Side-chain changes in a nanobody against an Allokutzneria anti-sigma factor antagonist

The target is an anti-sigma factor antagonist from Allokutzneria, possibly a single domain of it: MSVDPLTVTARAEDDRWLVAFSGPVDLATRAPFTAALDRAAERGERAVVLDLTAVTFMGSTALWGLVRLHQRLREQNRDLRLVAAHDAVLLPLRVTGLDAEFAVTAP

The starting nanobody, numbered sequentially along the chain like the target, is: QVQLVESGGALVQPGGSLRLSCAASGFTVGDGWMRWYRQAPGKEREWVAGMISILGTTSYEDSVKGRFTISRDDARNTVYLQMNSLKPEDTAVYYCNVIGDDEYWGQGTQVTVSS

Folding the sequences together gives this model.
């Protein structure tokens, strides 16, 4: 189990809620990750942008959190975009087929 | 409390078919991310297939595409893995896995493909 923290920052810009993560998303850091996703779902901006470029590990429960957020935003007619460049995020997305479900862009 | 109970593992000849079952209790299979893993002797556990019910998607490891099919029966709260055209390299203990608020594993069921 990693003791590295997960750092989360968020801000509104135009009609977007931007959330940046740094560090691992694992069982030890699941709570702040989930809380950030819940806050994004409760916002009103048309788009939610998750910057995952500094994420060092993304476990299965983190991916499930993204699936749940995606569903919630879709029901609200809101968009979800992921910004990622690292295999720590891109590989889990690819091997699960989630790369076809999410809008994923490079930074 | 979530429980996952696999069944259906057996000894079969190459080219044969089996259907594995994973009966869930304490968790509704339509609400989560259902996955099958397998572990051959001396090897690491590997992902085989997954189903994300709320997205309506299924996915498969390359070596089983076209031969294996994951499905579910909501009335029986059960996930299946239909395995066709079985090969000796499919020999393994197969595990059911569920992701929801937490991650849960079954006990495994043995599949042996041998002449």
């Amino acid at each position: 189990m990693s003791v590295d923290p997960l750092t989360v920052t968020a801000r509104a810009e135009d009609d977007r809620w931007l959330v940046a993560f740094s560090g691992p998303v694992d069982l030890a850091t699941r709570a702040p990750f989930t809380a950030a996703l819940d806050r994004a779902a409760e916002r009103g901006e048309r788009a939610v942008v998750l910057d995952l470029t500094a994420v060092t590990f993304m476990g299965s429960t983190a991916l499930w959190g993204l699936v749940r957020l995606h569903q919630r935003l879709r029901e609200q007619n809101r968009d979800l975009r992921l910004v990622a460049a690292h295999d720590a995020v891109l590989l889990p997305l690819r091997v699960t087929g989630l790369d076809a479900e999410f809008a994923v862009t490079a930074p | 409390q979530v429980q996952l109970v696999e069944s259906g593992g057996a000894l079969v000849q190459p080219g044969g078919s089996l259907r594995l079952s994973c009966a869930a209790s304490g968790f509704t299979v339509g609400d989560g991310w259902m996955r099958w893993y397998r572990q051959a002797p001396g090897k690491e556990r590997e992902w085989v297939a997954g189903m994300i019910s709320i997205l309506g998607t299924t996915s498969y490891e390359d070596s089983v595409k076209g031969r294996f099919t994951i499905s579910r029966d909501d009335a029986r709260n059960t996930v299946y893995l239909q395995m066709n055209s079985l090969k000796p390299e499919d020999t393994a203990v197969y595990y059911c896995n569920v992701i929801g608020d937490d991650e849960y594993w079954g006990q495994g069921t043995q599949v042996t493909v041998s002449s």

All structures and outcomes here are computed, so what is said about binding is prediction with no measured affinity behind it.

The first candidate, L55F in the nanobody's CDR2, ranks lower than the start. Leucine lies against target V67, H70 and E101. Phenylalanine keeps V67 and H70 but trades E101 for Q71 and R74, while binder R35 loses its hydrogen bond to target S60 and binder T57 leaves target E101. The ring may be too bulky to fit without shifting the nanobody.

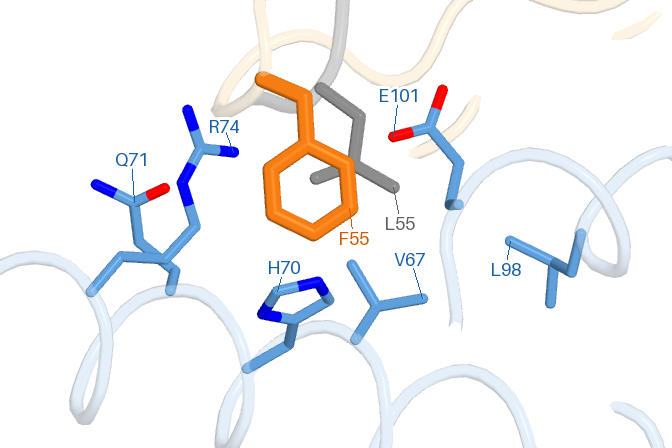
L55F near target V67, H70, Q71 and R74, with the old side chain gray, the new one orange and target residues blue. Each close-up shows one of several predicted models, with close polar atoms joined by dashes; only those that persist from model to model count as bonds in the text.

Pairing G32S in CDR1 with I52M in CDR2 leaves the ranking about the same. Serine, like glycine, only grazes target W64. Methionine exchanges isoleucine's contact with target V67 for W64 and L98, and binder T57 comes away from target E101. These shifts may cancel out. The start remains the working design.

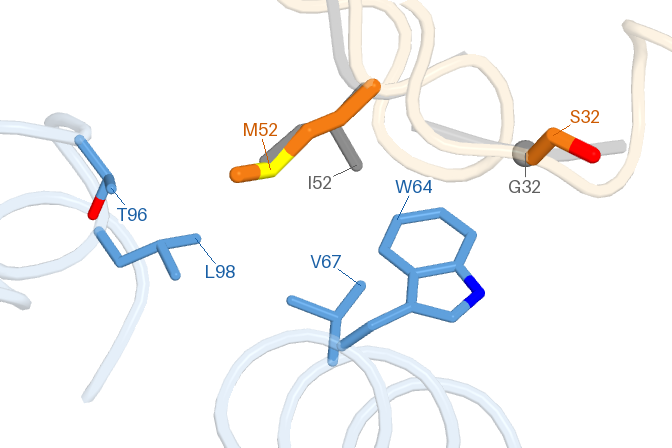
I52M and G32S with target W64, V67, T96 and L98.

W33Y in CDR1 ranks lower. Tryptophan spreads across target L63, W64 and T96, whereas the tyrosine version cannot be placed on the target reliably. Its new contacts are therefore unknown, but a smaller, more polar ring probably covers this largely hydrophobic patch less well.

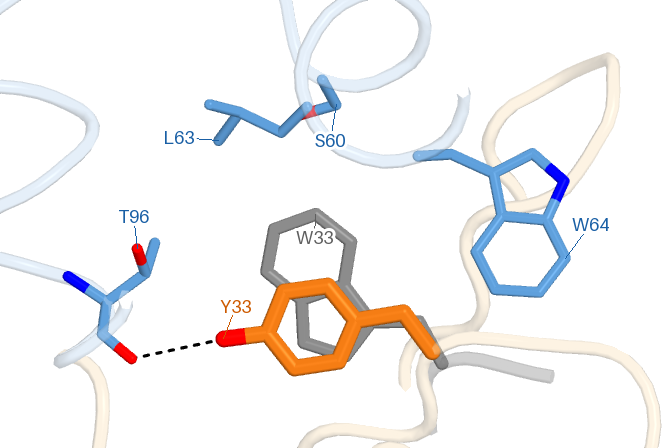
W33Y with target S60, L63, W64 and T96.

With R35S in CDR1 and L55N in CDR2, the candidate ranks far lower, and again the binding geometry is uncertain. Serine is probably too short to replace arginine's hydrogen bond to target S60, and asparagine puts a polar amide where leucine meets target V67, H70 and E101. Either change, or both, could be responsible.

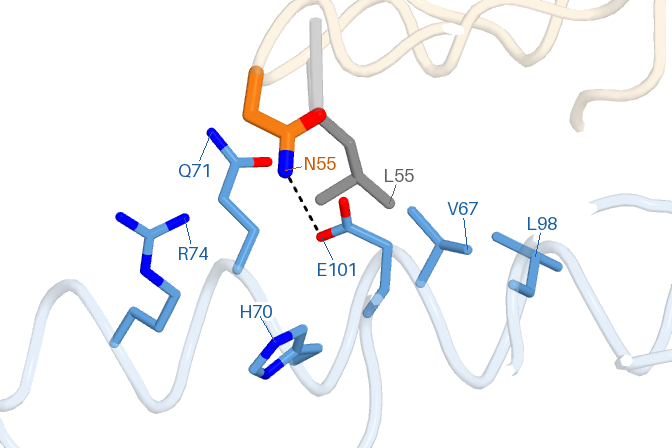
L55N with target V67, H70, Q71 and E101.

V29F in CDR1 makes no real difference to the ranking and is not kept. Neither side chain touches the target consistently. Elsewhere, binder T57 gains a hydrogen bond to target E101 and binder I52 loses contact with target V67, with no net benefit.

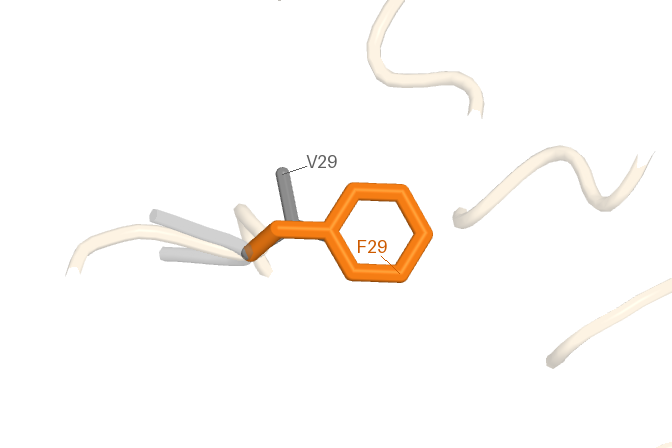
V29F, with no target residue near enough to be drawn.

T57L in CDR2 ranks higher and becomes the working design. Threonine rests against target E101, while leucine reaches target G97 and L98, and binder S59 now leans on target T96. Glycine leaves the target's backbone accessible beside a hydrophobic leucine, which plausibly suits a medium-sized aliphatic partner better than a short polar one.

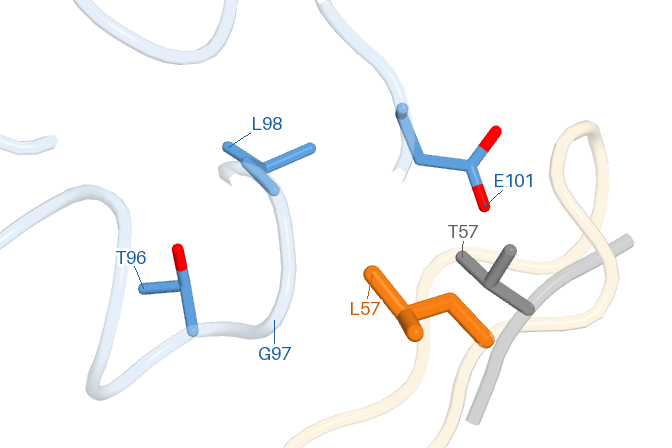
T57L with target T96, G97, L98 and E101.

The ranking holds about level with R35K. Lysine makes a hydrogen bond to target S60 just as arginine does, suggesting that a long donor is sufficient and the guanidinium group is dispensable. The working design keeps arginine.

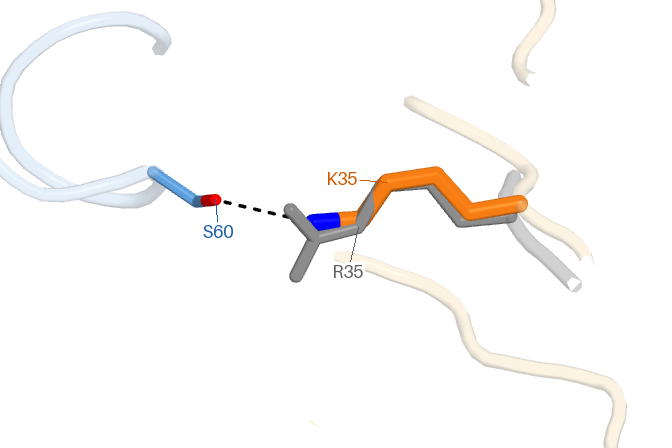
R35K beside target S60.

Next comes S59F in CDR2, which ranks lower. Serine sits against target T96, but phenylalanine settles on target G97. Binder L57 gives up G97 and L98 for target E101, and binder W33 loses a contact with target S60. The ring appears to crowd L57 out of the spot it has just gained.

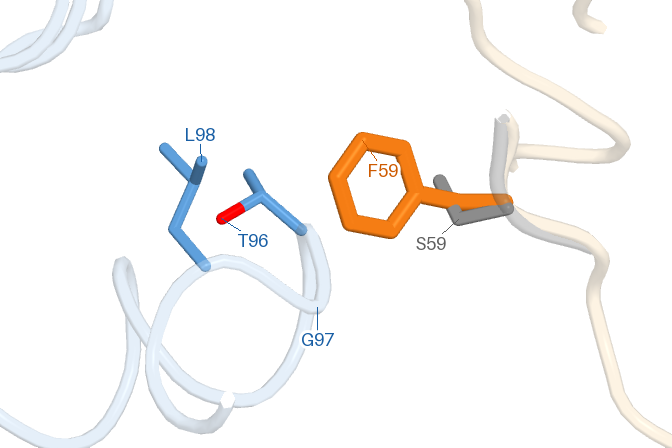
S59F with target T96, G97 and L98, the old binder overlaid on the new pose.

G32A together with I99V, in CDR3, ranks higher, and both changes join the working design. Alanine still only brushes target W64. Valine preserves isoleucine's contacts with target S60 and W64 and adds T61. The shorter side chain may sit more snugly against this helix, or alanine may steady CDR1, but the pair does not reveal which matters.

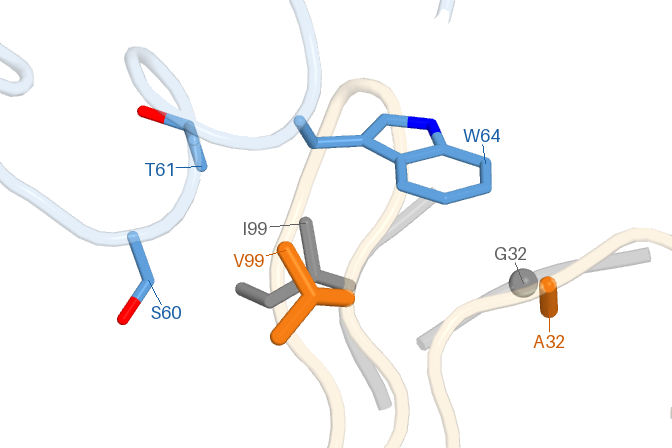
I99V and G32A with target S60, T61 and W64.

L55H ranks far lower. In the working design, leucine rests on target V67. Histidine instead lies against target Q71 and hydrogen-bonds to it, while binder I52 loses target L98. The new polar interaction seems a poor exchange for that hydrophobic contact. Together with the phenylalanine and asparagine candidates, this suggests that position 55 prefers an aliphatic side chain.

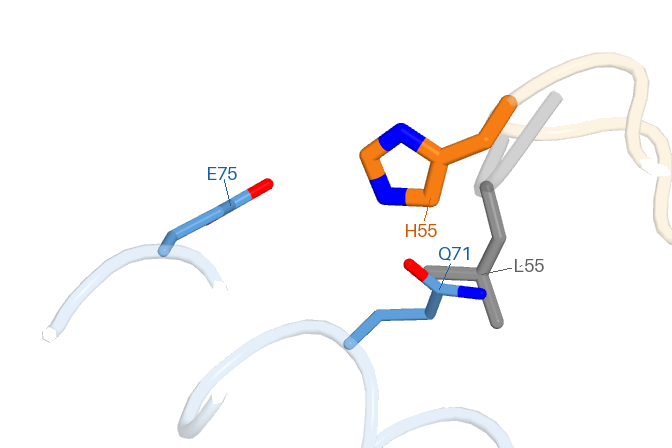
L55H with target Q71 and E75, the old binder superimposed on the new pose.

Combining L57V and S59I gives about the same ranking, so neither is carried forward. Valine retreats from target G97 and L98 to E101, while isoleucine takes up G97, where serine only skims target V95 and T96. Binder W47 also reaches target G97, binder I54 meets target R68, and binder L55 meets target Q71, although binder I52 loses target L98. The gains may offset the losses, which shows that moving position 57 off G97 need not always be costly.

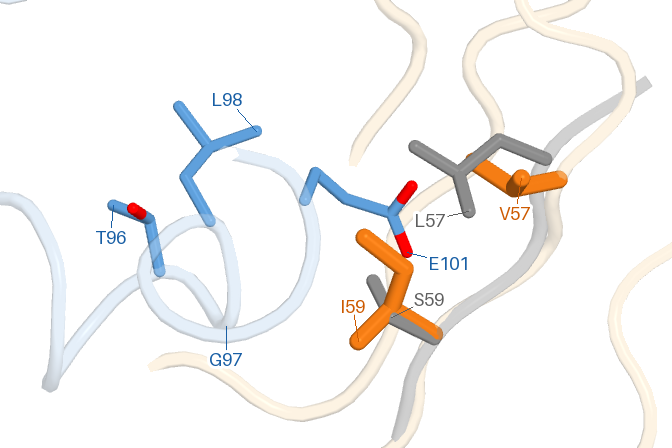
S59I and L57V with target T96, G97, L98 and E101, the old binder laid over the new pose.

D31N with A32V, both in CDR1, ranks lower. Both positions are only marginally in touch with target W64 before and after, so the contacts do not explain the drop. Losing a negative charge or putting a branched side chain in the loop could matter, but the two cannot be separated here.

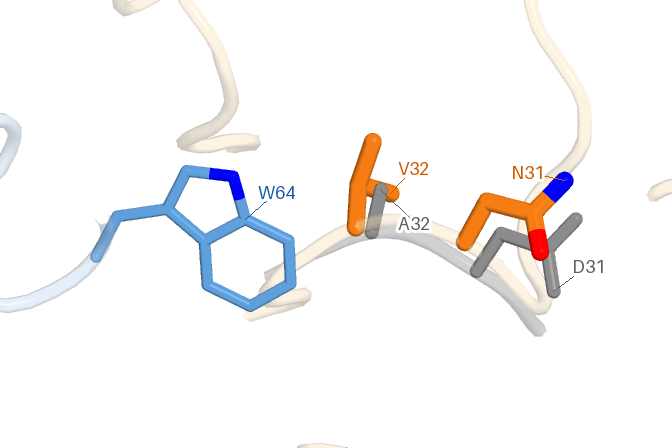
D31N and A32V near target W64.

G100M in CDR3 ranks higher and is added to the working design. Methionine hardly touches target T61 and W64, much like glycine, so no new contact accounts for the gain. Replacing glycine may restrict the loop to a more useful shape, though that is only an inference.

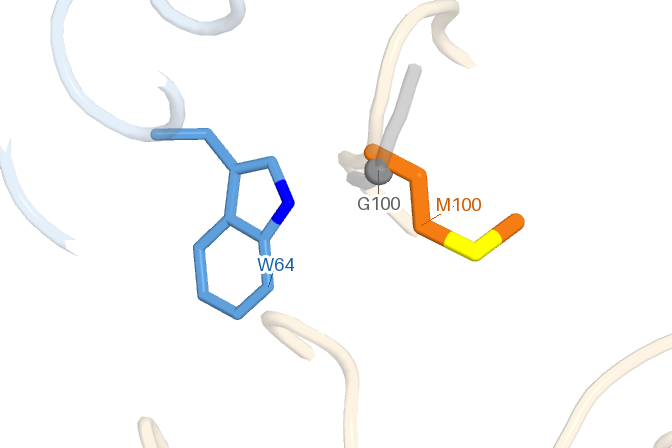
G100M near target W64.

Changing binder D101 to glutamate, D101E in CDR3, leaves the ranking essentially unchanged. Both residues hydrogen-bond to target R30 through their own backbone, which probably explains why a longer side chain matters so little. Aspartate stays.

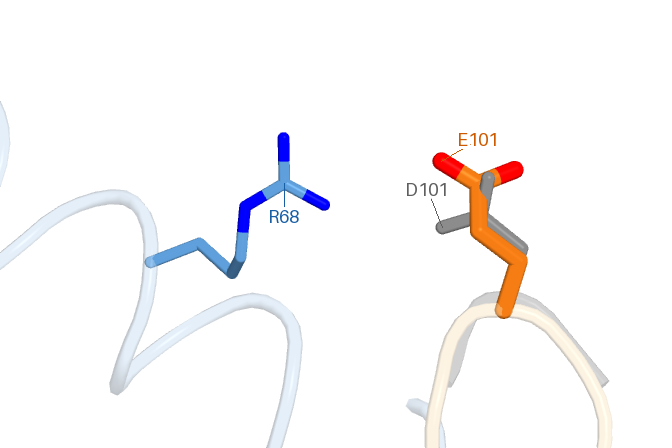
D101E with target R68.

L57Y ranks far lower. Leucine covers target G97 and L98. Tyrosine stays on G97 and hydrogen-bonds to its backbone, but swaps L98 for target E101. Since the valine candidate also leaves L98 and holds its rank, that loss is unlikely to be the whole explanation. The large, rigid ring may simply fit poorly here.

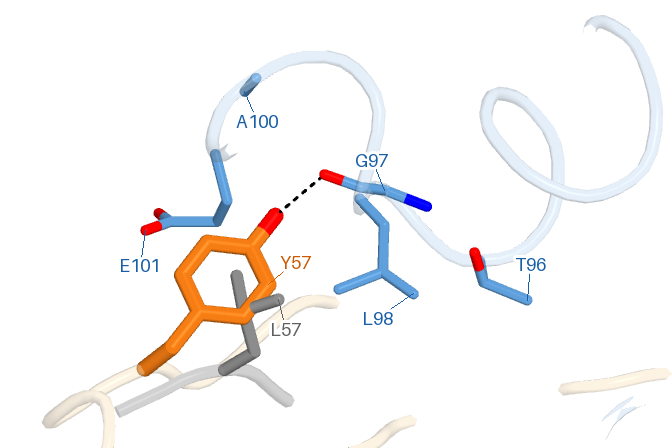
L57Y with target G97, L98 and E101.

The ranking also falls far lower with I52L. Isoleucine bridges target V67 and L98, whereas leucine keeps V67 and turns to W64 in place of L98. The two are isomers, so shape is the likely issue. The earlier methionine, tolerated alongside G32S, also touches W64 but does reach L98, perhaps because its unbranched chain adapts more easily.

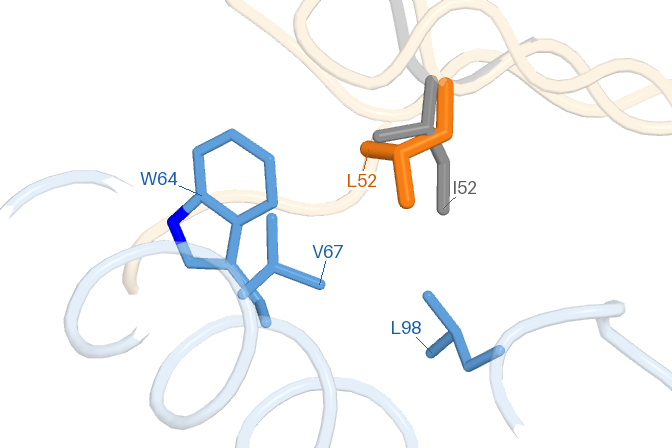
I52L with target W64, V67 and L98.

V99E ranks far lower. Valine fits against target S60, T61 and W64. Glutamate still touches S60 and W64 and forms hydrogen bonds to S60 and T61, but binder R35 loses its own bond to S60. The cost of partly burying a charge, along with that disruption, probably outweighs the new bonds.

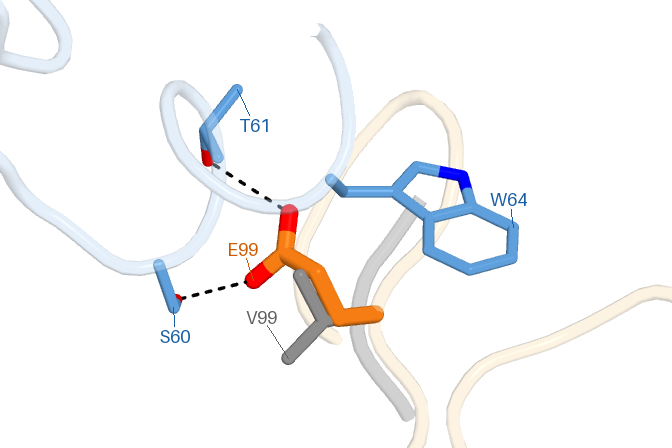
V99E with target S60, T61 and W64.

The best design overall carries G32A, T57L, I99V and G100M. It ranks far higher than the start and has a confidently predicted interface. Its sequence is: QVQLVESGGALVQPGGSLRLSCAASGFTVGDAWMRWYRQAPGKEREWVAGMISILGLTSYEDSVKGRFTISRDDARNTVYLQMNSLKPEDTAVYYCNVVMDDEYWGQGTQVTVSS

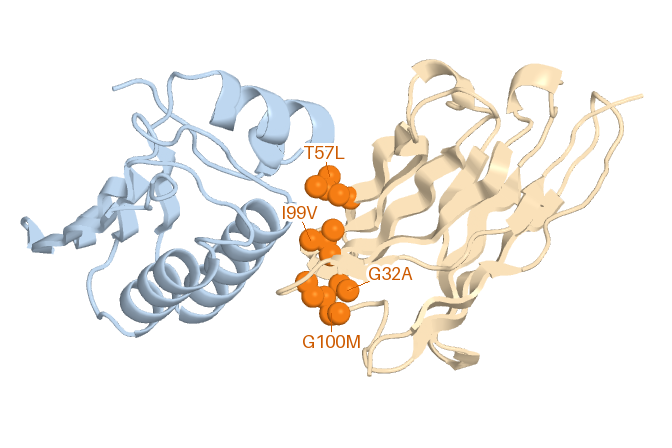
The whole final complex, with the target pale blue, the binder pale orange and side chains that differ from the start as orange spheres.

Against this target, the predictions favor a closely fitted hydrophobic center. That means tryptophan at binder position 33, spanning target S60, L63, W64 and T96, and a compact aliphatic residue such as valine at 99, against target S60, T61 and W64. In CDR2 they favor isoleucine at 52 for target V67 and L98, leucine at 55 beside binder I54 on target V67, and leucine at 57 for target G97 and L98.

Around that center, the favored designs keep a long donor, arginine or lysine, at binder position 35 for target S60. Target R30 is held by the backbone of binder residue 101 and a salt bridge from binder D102, though D102, like I54, is never varied. Methionine at binder position 100 is preferred to glycine despite making little contact, and alanine at 32 is supported only as part of a pair.

The predictions disfavor aromatic rings at binder positions 55, 57 and 59, tyrosine at 33, leucine at 52 and a negative charge at 99. They also argue against giving up a good aliphatic fit for a hydrogen bond, since histidine at 55, tyrosine at 57 and glutamate at 99 all add hydrogen bonding and still rank far lower.